# Refining a helical minibinder against a DUF177 protein

The target is a DUF177 domain-containing protein from Campylobacterales, and the sequence shown may cover only one domain.

Target: MKIEFRKLPTVKKDFSTSLLSVKFEGTFCKISSTLAKFETTLRGTIECACCRCSETDTLDLDETFDFLVSDRVHKNEESEDLIIELNNDIIDFDEIIQSEVASFQSEYYLCDTCKENNEDFEKEF

Starting binder, 64 residues: RRRERNRLRRIIRRIAYQLIRWARLGEEGRREAISQISSIVSRIKDPEARDRVEKIIRIILIRQ

The site centres on a target helix that presents Glu95, Gln98, Ser99, Glu100, Ala102, Ser103, Gln105 and Ser106. Nearby strands and loops add hydrophobic Phe65, Leu82 and Ile84 and acidic Glu77, Asp92 and Glu107. All structures and outcomes here are computed rather than measured, so read each effect on binding as a prediction.

Each round mutates the baseline, meaning the best design so far. The starting binder cannot be placed reliably on the target, so its contacts are unknown.

## Round 1: I20H, R21N, I60T, R63I

Two mutations in binder helix 1 and two in helix 3 remove a pair of isoleucines and a pair of arginines. The variant ranks worse and is dropped. Its placement is also uncertain, so no contact explains the result.

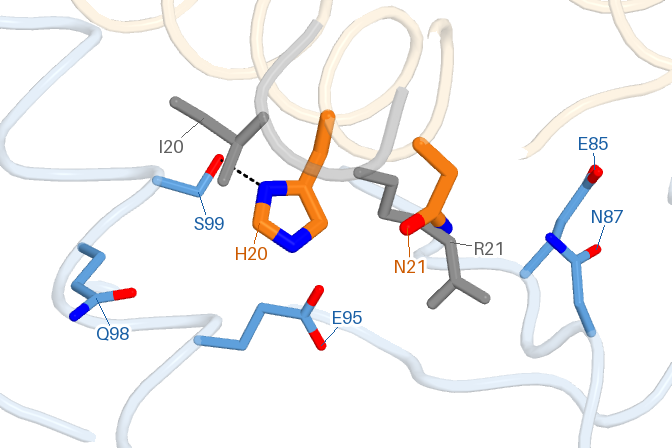
I20H and R21N, with old side chains in gray, new ones in orange, and target Glu85, Glu95, Gln98 and Ser99 in blue. Here and below, any dashes link polar atoms that lie close in one sampled model; the discussion ignores those that don't recur across predictions.

## Round 2: R3K, I12N, R14Y, I20Y

These mutations all lie in helix 1, which gains two tyrosines and a polar residue at position 12. Predicted binding is reduced. With no dependable pose, the loss cannot be traced to any one change.

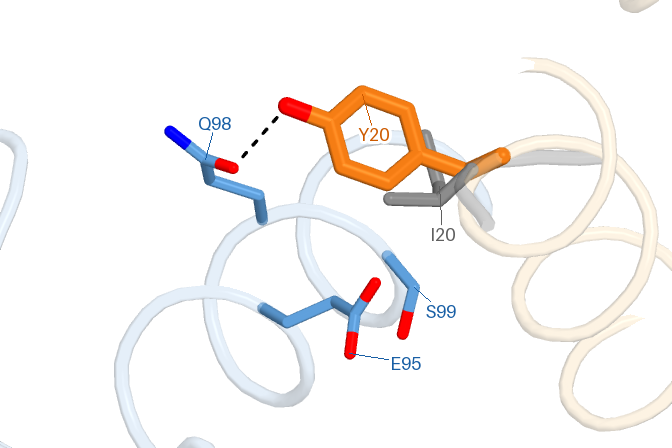
I20Y beside target Glu95, Gln98 and Ser99.

## Round 3: I12V

Binder Ile12 loses one methyl group while remaining branched and hydrophobic. The predicted effect is negative. Trimming this side chain alone does not settle the starting binder onto the target.

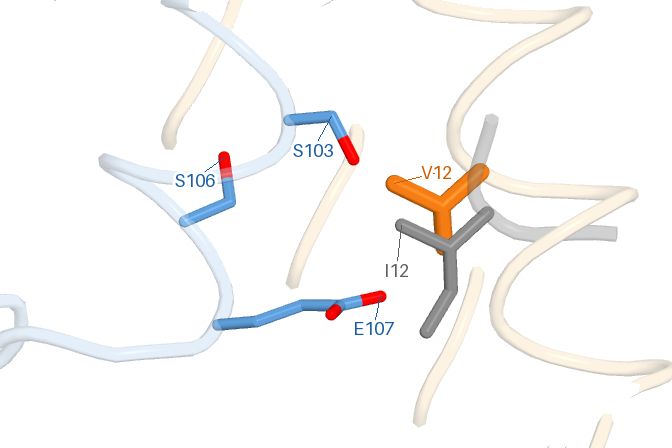
I12V with target Ser103, Ser106 and Glu107.

## Round 4: R9T

A short, neutral threonine replaces Arg9 in helix 1. The result is a poorer predicted binder, still without a defined pose. Lost positive charge or threonine's low helix propensity could be responsible.

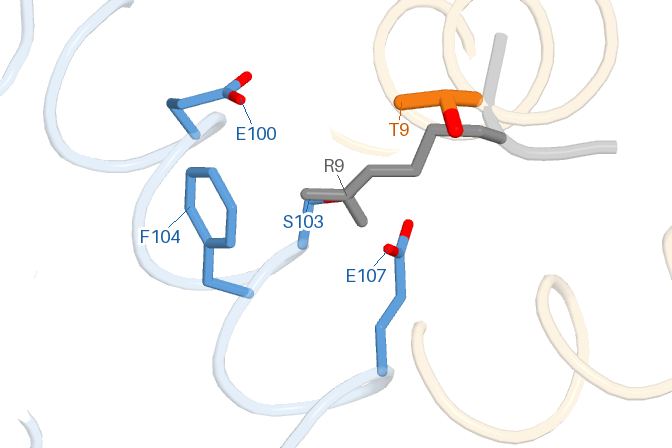
R9T near target Glu100, Ser103, Phe104 and Glu107.

## Round 5: R5N, I20T, R21Y

Helix 1 gives up two arginines, and Ile20 becomes smaller and more polar. This combination ranks worse, and its contacts are too uncertain to say why.

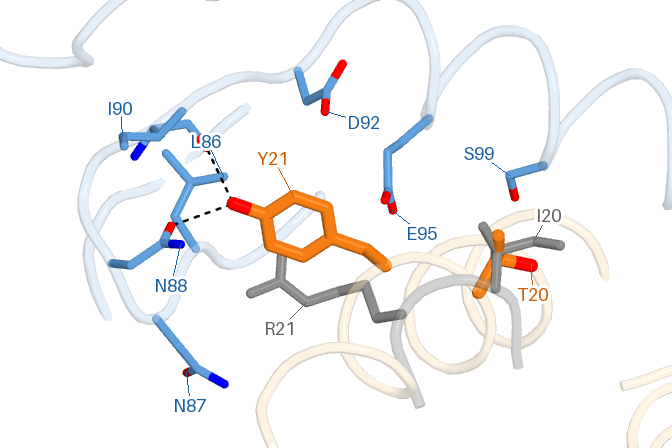
R21Y and I20T with target Leu86, Asp92, Glu95 and Ser99.

## Round 6: R9K, R10M, A16V, R24H

Three arginines along helix 1 are replaced, and Ala16 grows into a valine. Predicted binding is reduced. The variant has no trustworthy orientation, and the effects of its mutations cannot be separated.

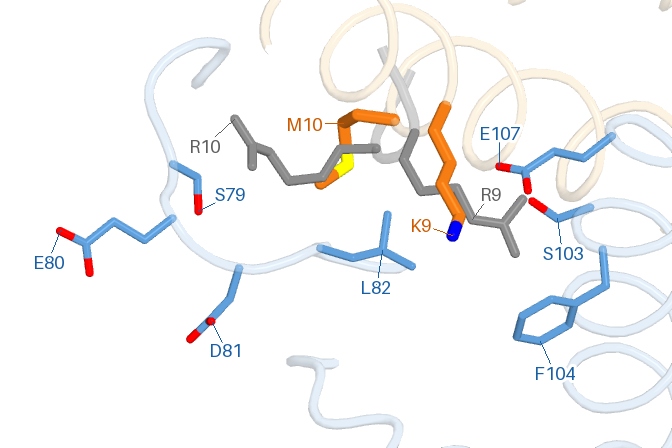
R9K and R10M near target Glu80, Leu82, Phe104 and Glu107.

## Round 7: R10K, I20A, I56N, R63F

Helix 1 takes a lysine and an alanine, while helix 3 takes a polar asparagine and an aromatic phenylalanine. The predicted effect is negative, and the binder's position remains unresolved.

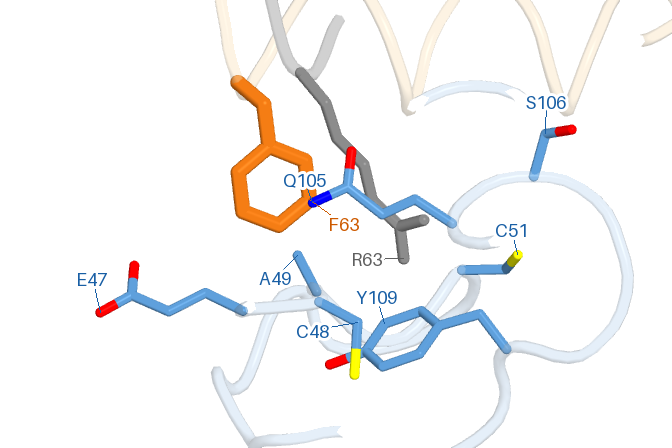
R63F with target Cys51, Gln105, Ser106 and Tyr109.

## Round 8: R5N

One mutation from round 5 now appears alone, near the binder's N-terminus. It ranks worse, with no reliable pose. Losing a positive charge may weaken attraction to the acidic target, although asparagine is also a poorer helix former.

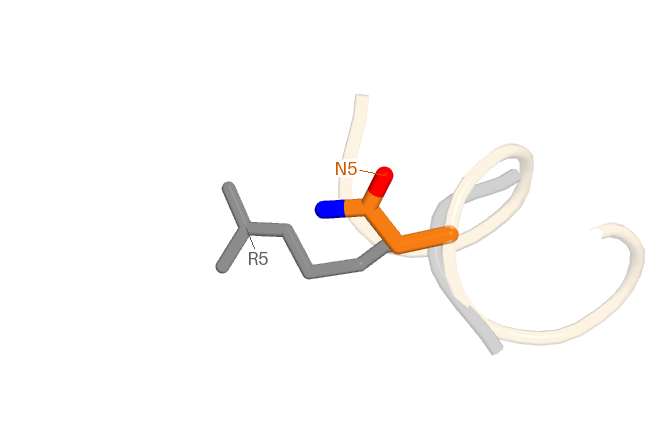
R5N, with the old binder laid onto the new pose and no target residue close enough to draw.

## Round 9: R24L, I59S, R63L

Leucines replace an arginine in each of helices 1 and 3, and binder Ile59 shrinks to serine. The variant is a poorer predicted binder and offers no dependable contacts to interpret. The starting sequence remains the baseline.

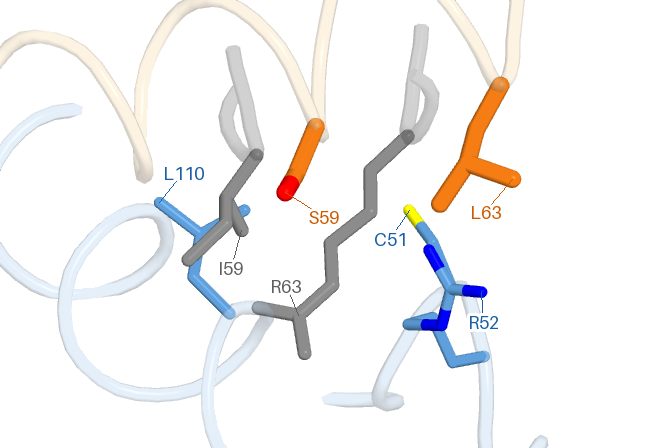
R63L and I59S near target Cys51, Arg52 and Leu110, with the old binder laid onto the new pose.

## Round 10: I20V, K55R, I56L

Three conservative mutations shorten Ile20 in helix 1 and reshape Lys55 and Ile56 in helix 3. The variant ranks far better and becomes the baseline.

The binder now has a well-defined modelled pose. Its Val20 rests against target Glu95, Gln98 and Ser99, and its Leu56 covers target Ala102 and Ser106. Binder Arg55 lies against target Cys51, Ser106 and Tyr108 and hydrogen-bonds to the Ser106 backbone. The aliphatic residues plausibly fit closely over the target helix, while arginine offers more reach and hydrogen-bond donors than lysine. The credit belongs to the set, since no mutation is isolated.

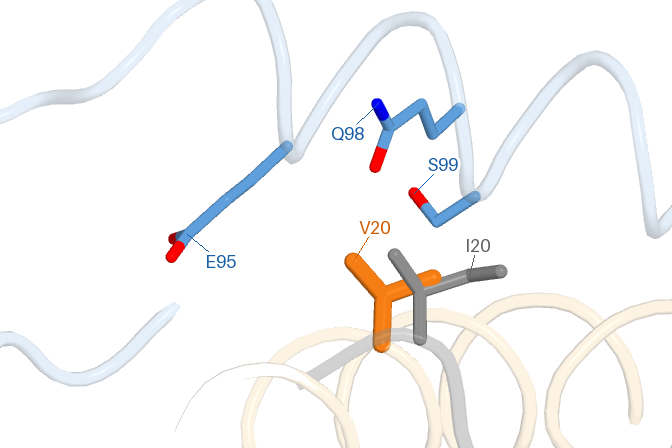
I20V with target Glu95, Gln98 and Ser99.

## Round 11: Y17L

Tyr17 in binder helix 1, which contacts target Ile84 and Ser99, becomes leucine. The modelled interface improves, and the mutation is carried forward.

Leu17 keeps both contacts and adds target Glu95. Nearby, binder Arg21 gains packing against Glu95, while binder Arg24 trades its salt bridge with Glu95 for a hydrogen bond to target Gln98. A smaller hydrophobic group may fit better between the target's strand and helix, letting its neighbours adjust.

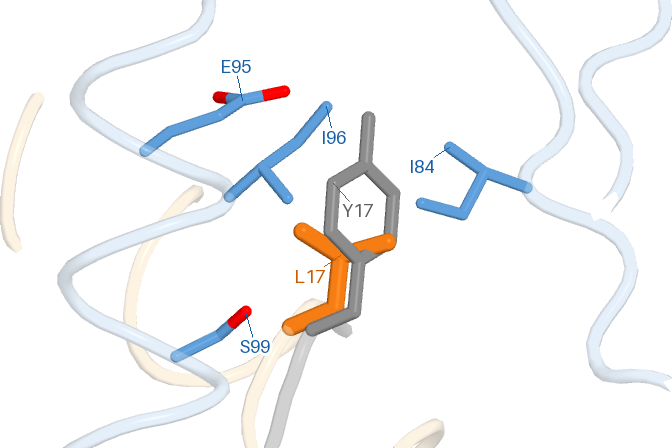
Y17L among target Ile84, Glu95, Ile96 and Ser99.

## Round 12: R10K, I12V, A23L, R63L

Binder Arg10 lies against target Glu80 and hydrogen-bonds to its backbone, and binder Ile12 touches target Ser103. Ala23 and Arg63 make no lasting contact with the target. With all four mutated, predicted binding is improved, giving a new baseline.

Lys10 forms a salt bridge with target Glu77 and a hydrogen bond to the backbone of target Ser79. Val12 still touches Ser103, and neither new leucine steadily engages the target. The added charge pair is a plausible source of the gain, but it is not isolated. Context may matter too: I12V alone ranks worse in round 3, and R10K and R63L both appear in earlier rejected sets.

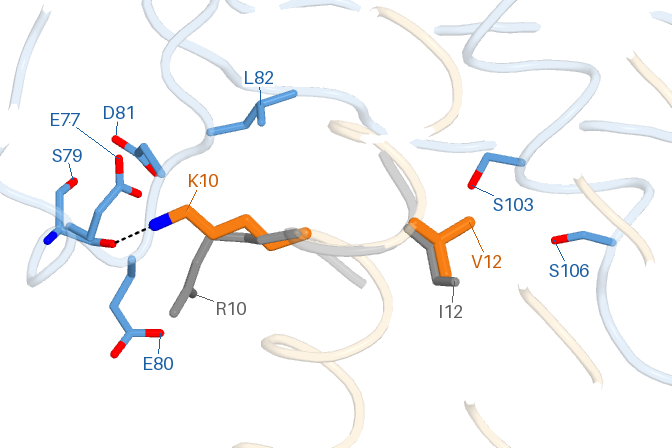
R10K and I12V with target Glu77, Ser79, Glu80 and Ser103.

## Round 13: G29A, S35G, I59V

Gly29 and Ser35 in binder helix 2 have no stable target partners, whereas Ile59 in helix 3 spans target Ala102, Gln105 and Ser106. The triple mutant ranks far worse and is discarded.

Val59 no longer reaches Ser106. The lost packing may matter, but glycine at position 35 could also loosen helix 2 and disturb the fold behind the interface.

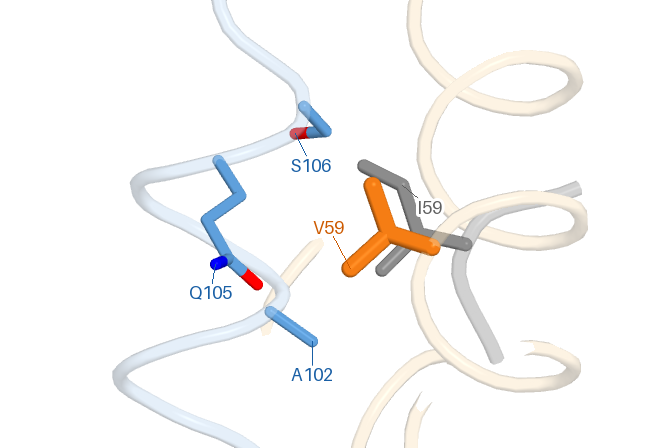
I59V beside target Ala102, Gln105 and Ser106.

## Round 14: V20Q

Glutamine replaces binder Val20, which sits against target Glu95, Gln98 and Ser99. The predicted effect is strongly negative.

Gln20 retains only the Gln98 contact. This single mutation shows directly that the prediction is sensitive to position 20. A compact nonpolar group probably seats against the target helix better than a long, flexible amide.

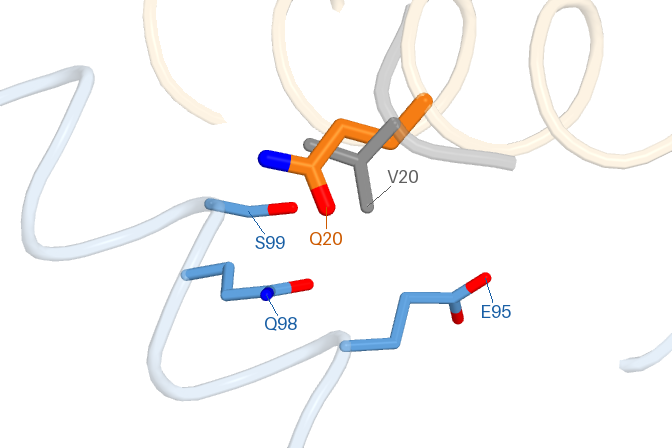
V20Q with target Glu95, Gln98 and Ser99.

## Round 15: R14E, R24I, R52N, I59V

Binder Arg14 pairs with target Glu77 and touches Leu82. Binder Arg24 pairs with target Asp92 and contacts Glu95 and Gln98. Binder Arg52 pairs with target Glu107 and hydrogen-bonds to Ser106 and the Ser103 backbone. Replacing all three, while again shortening Ile59, gives a far poorer predicted binder.

The variant can no longer be placed with confidence. It likely suffers from losing salt bridges across the site, and its Glu14 may also repel target Glu77.

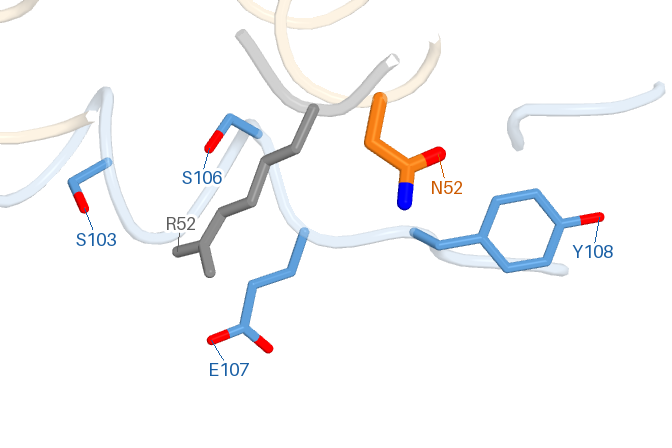
R52N near target Ser103, Ser106, Glu107 and Tyr108, with the variant laid onto the earlier design's pose.

## Round 16: R9K, R14E, R21H, R52K

Binder Arg14 and Arg52 change again, along with Arg9, which has no regular partner, and Arg21, which forms a salt bridge with target Glu95 and a hydrogen bond to the backbone of target Glu85. The modelled interface deteriorates sharply.

Glu14 keeps target Leu82 but loses Glu77. His21 touches and hydrogen-bonds to Glu95, without the salt bridge or backbone bond. Lys52 only grazes target Ser106 and Glu107, Lys9 just brushes Glu107, and binder Leu17 loses Glu95. Lysine's sparse contacts at position 52 suggest that charge alone does not replace arginine's hydrogen-bonding geometry, though its share of the loss is unknown.

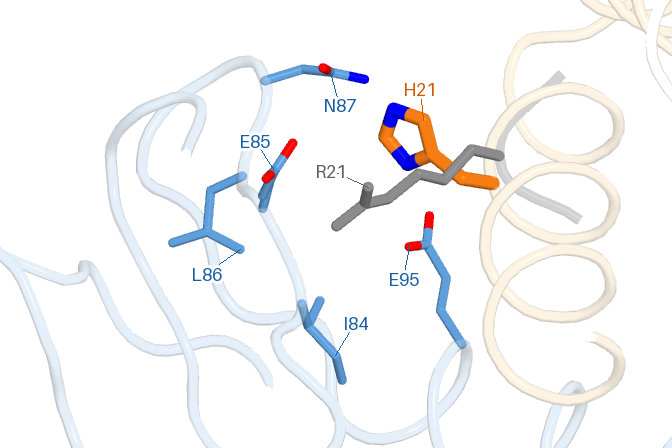
R21H with target Ile84, Glu85, Leu86 and Glu95.

## Round 17: R14A, I44L, I60M

Binder Arg14, the partner of target Glu77 and Leu82, is cut back to alanine. Also mutated are binder Ile44, a loop residue without steady contacts, and Ile60, which touches target Ala102. Predicted binding is reduced.

Ala14 loses both partners. Met60 still meets Ala102, but binder Ile59 no longer does. Either the missing salt bridge or the altered packing of helix 3 could account for the decline.

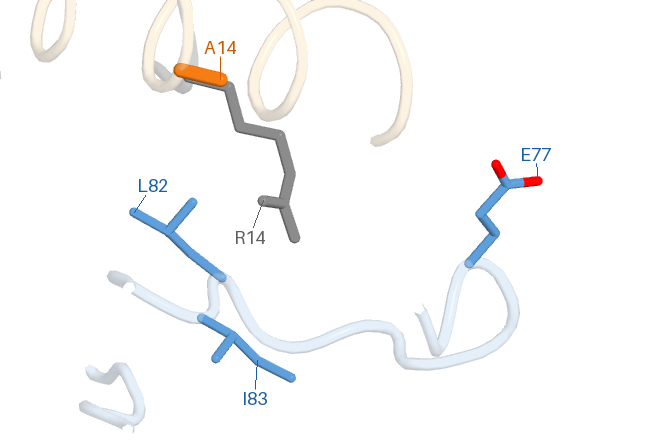
R14A near target Glu77, Leu82 and Ile83.

## Round 18: R14A, V41I, I59V

The interface mutations R14A and I59V are combined with a change at Val41, a helix 2 residue with no consistent target contact. The variant ranks worse.

Ala14 again leaves target Glu77 and Leu82, and Val59 again misses target Ser106. The decline is smaller than in round 13, which shares I59V, suggesting that the helix 2 mutations in that round carry a cost of their own.

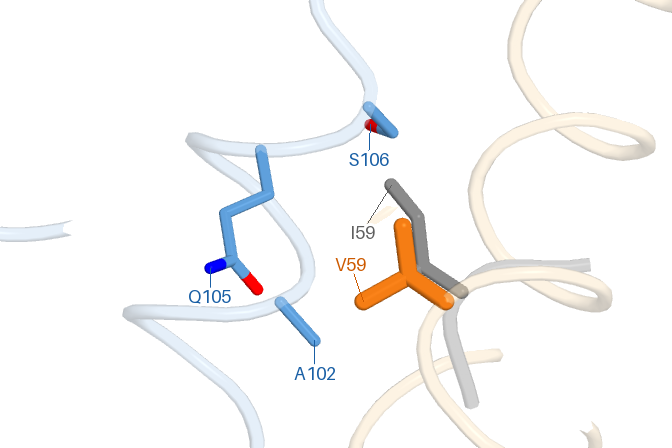
I59V with target Ala102, Gln105 and Ser106.

## Round 19: V12A, R13K, R14K, R55A

Alanines replace binder Val12, which touches target Ser103, and binder Arg55, which engages target Cys51, Tyr108 and the Ser106 backbone. Lysines replace binder Arg14 and Arg13, the latter lying across target Phe65 and Leu82 and pairing with Glu100. Predicted binding is greatly reduced.

Both lysines preserve the arginines' contacts, including the salt bridges. Ala12, however, scarcely reaches Ser103, and Ala55 merely rests on Ser106. A new salt bridge from binder Arg9 to target Glu107 and a hydrogen bond from binder Arg52 to target Ser103 do not compensate. The two alanines are therefore the likelier cause.

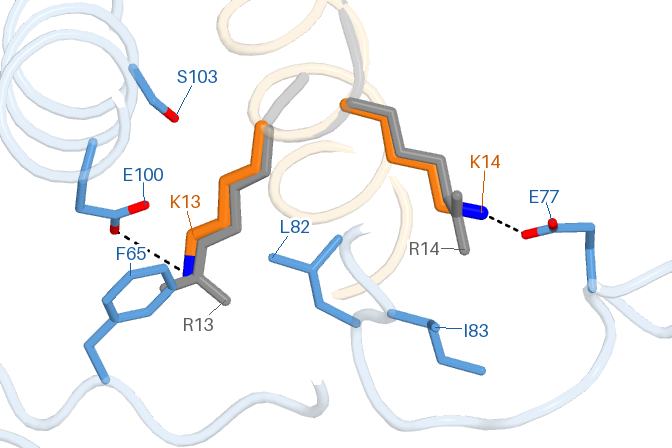
R13K and R14K with target Phe65, Glu77, Leu82 and Glu100.

## The resulting design

The best design overall comes from round 12 and ranks far better than the start. It carries R10K, I12V, Y17L, I20V, A23L, K55R, I56L and R63L.

Final binder: RRRERNRLRKIVRRIALQLVRWLRLGEEGRREAISQISSIVSRIKDPEARDRVERLIRIILILQ

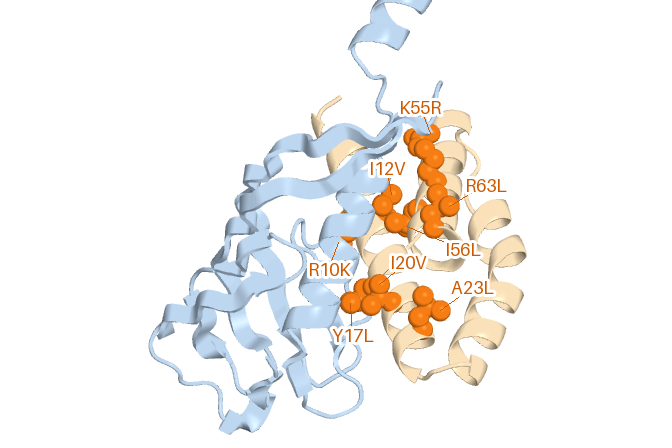
The whole final complex, with the target in pale blue, the binder in pale orange and side chains that differ from the start as orange spheres.

## What this target wants from a binder

The predictions favor aliphatic side chains from helices 1 and 3 fitted closely over the target helix. The clearest evidence is for leucine over tyrosine at binder position 17, beside target Ile84, and valine over glutamine at position 20, against target Glu95, Gln98 and Ser99. Binder Val12 and Ala16 cover target serines, while Leu56, Ile59 and Ile60 gather around target Ala102.

Around this patch, the predictions favor long, positively charged side chains. Binder Lys10 and Arg14 pair with target Glu77, and binder Arg13, Arg21, Arg24 and Arg52 pair with target Glu100, Glu95, Asp92 and Glu107, respectively. Binder Arg55 adds packing and a backbone hydrogen bond. Lysine preserves the modelled contacts at positions 13 and 14 but not at 52.

The predictions disfavor a long polar residue at position 20. On the less direct evidence of combined mutations, they also argue against removing or reversing the interface's positive charges, cutting positions 12 and 55 to alanine, shortening Ile59, and placing glycine at position 35 in helix 2.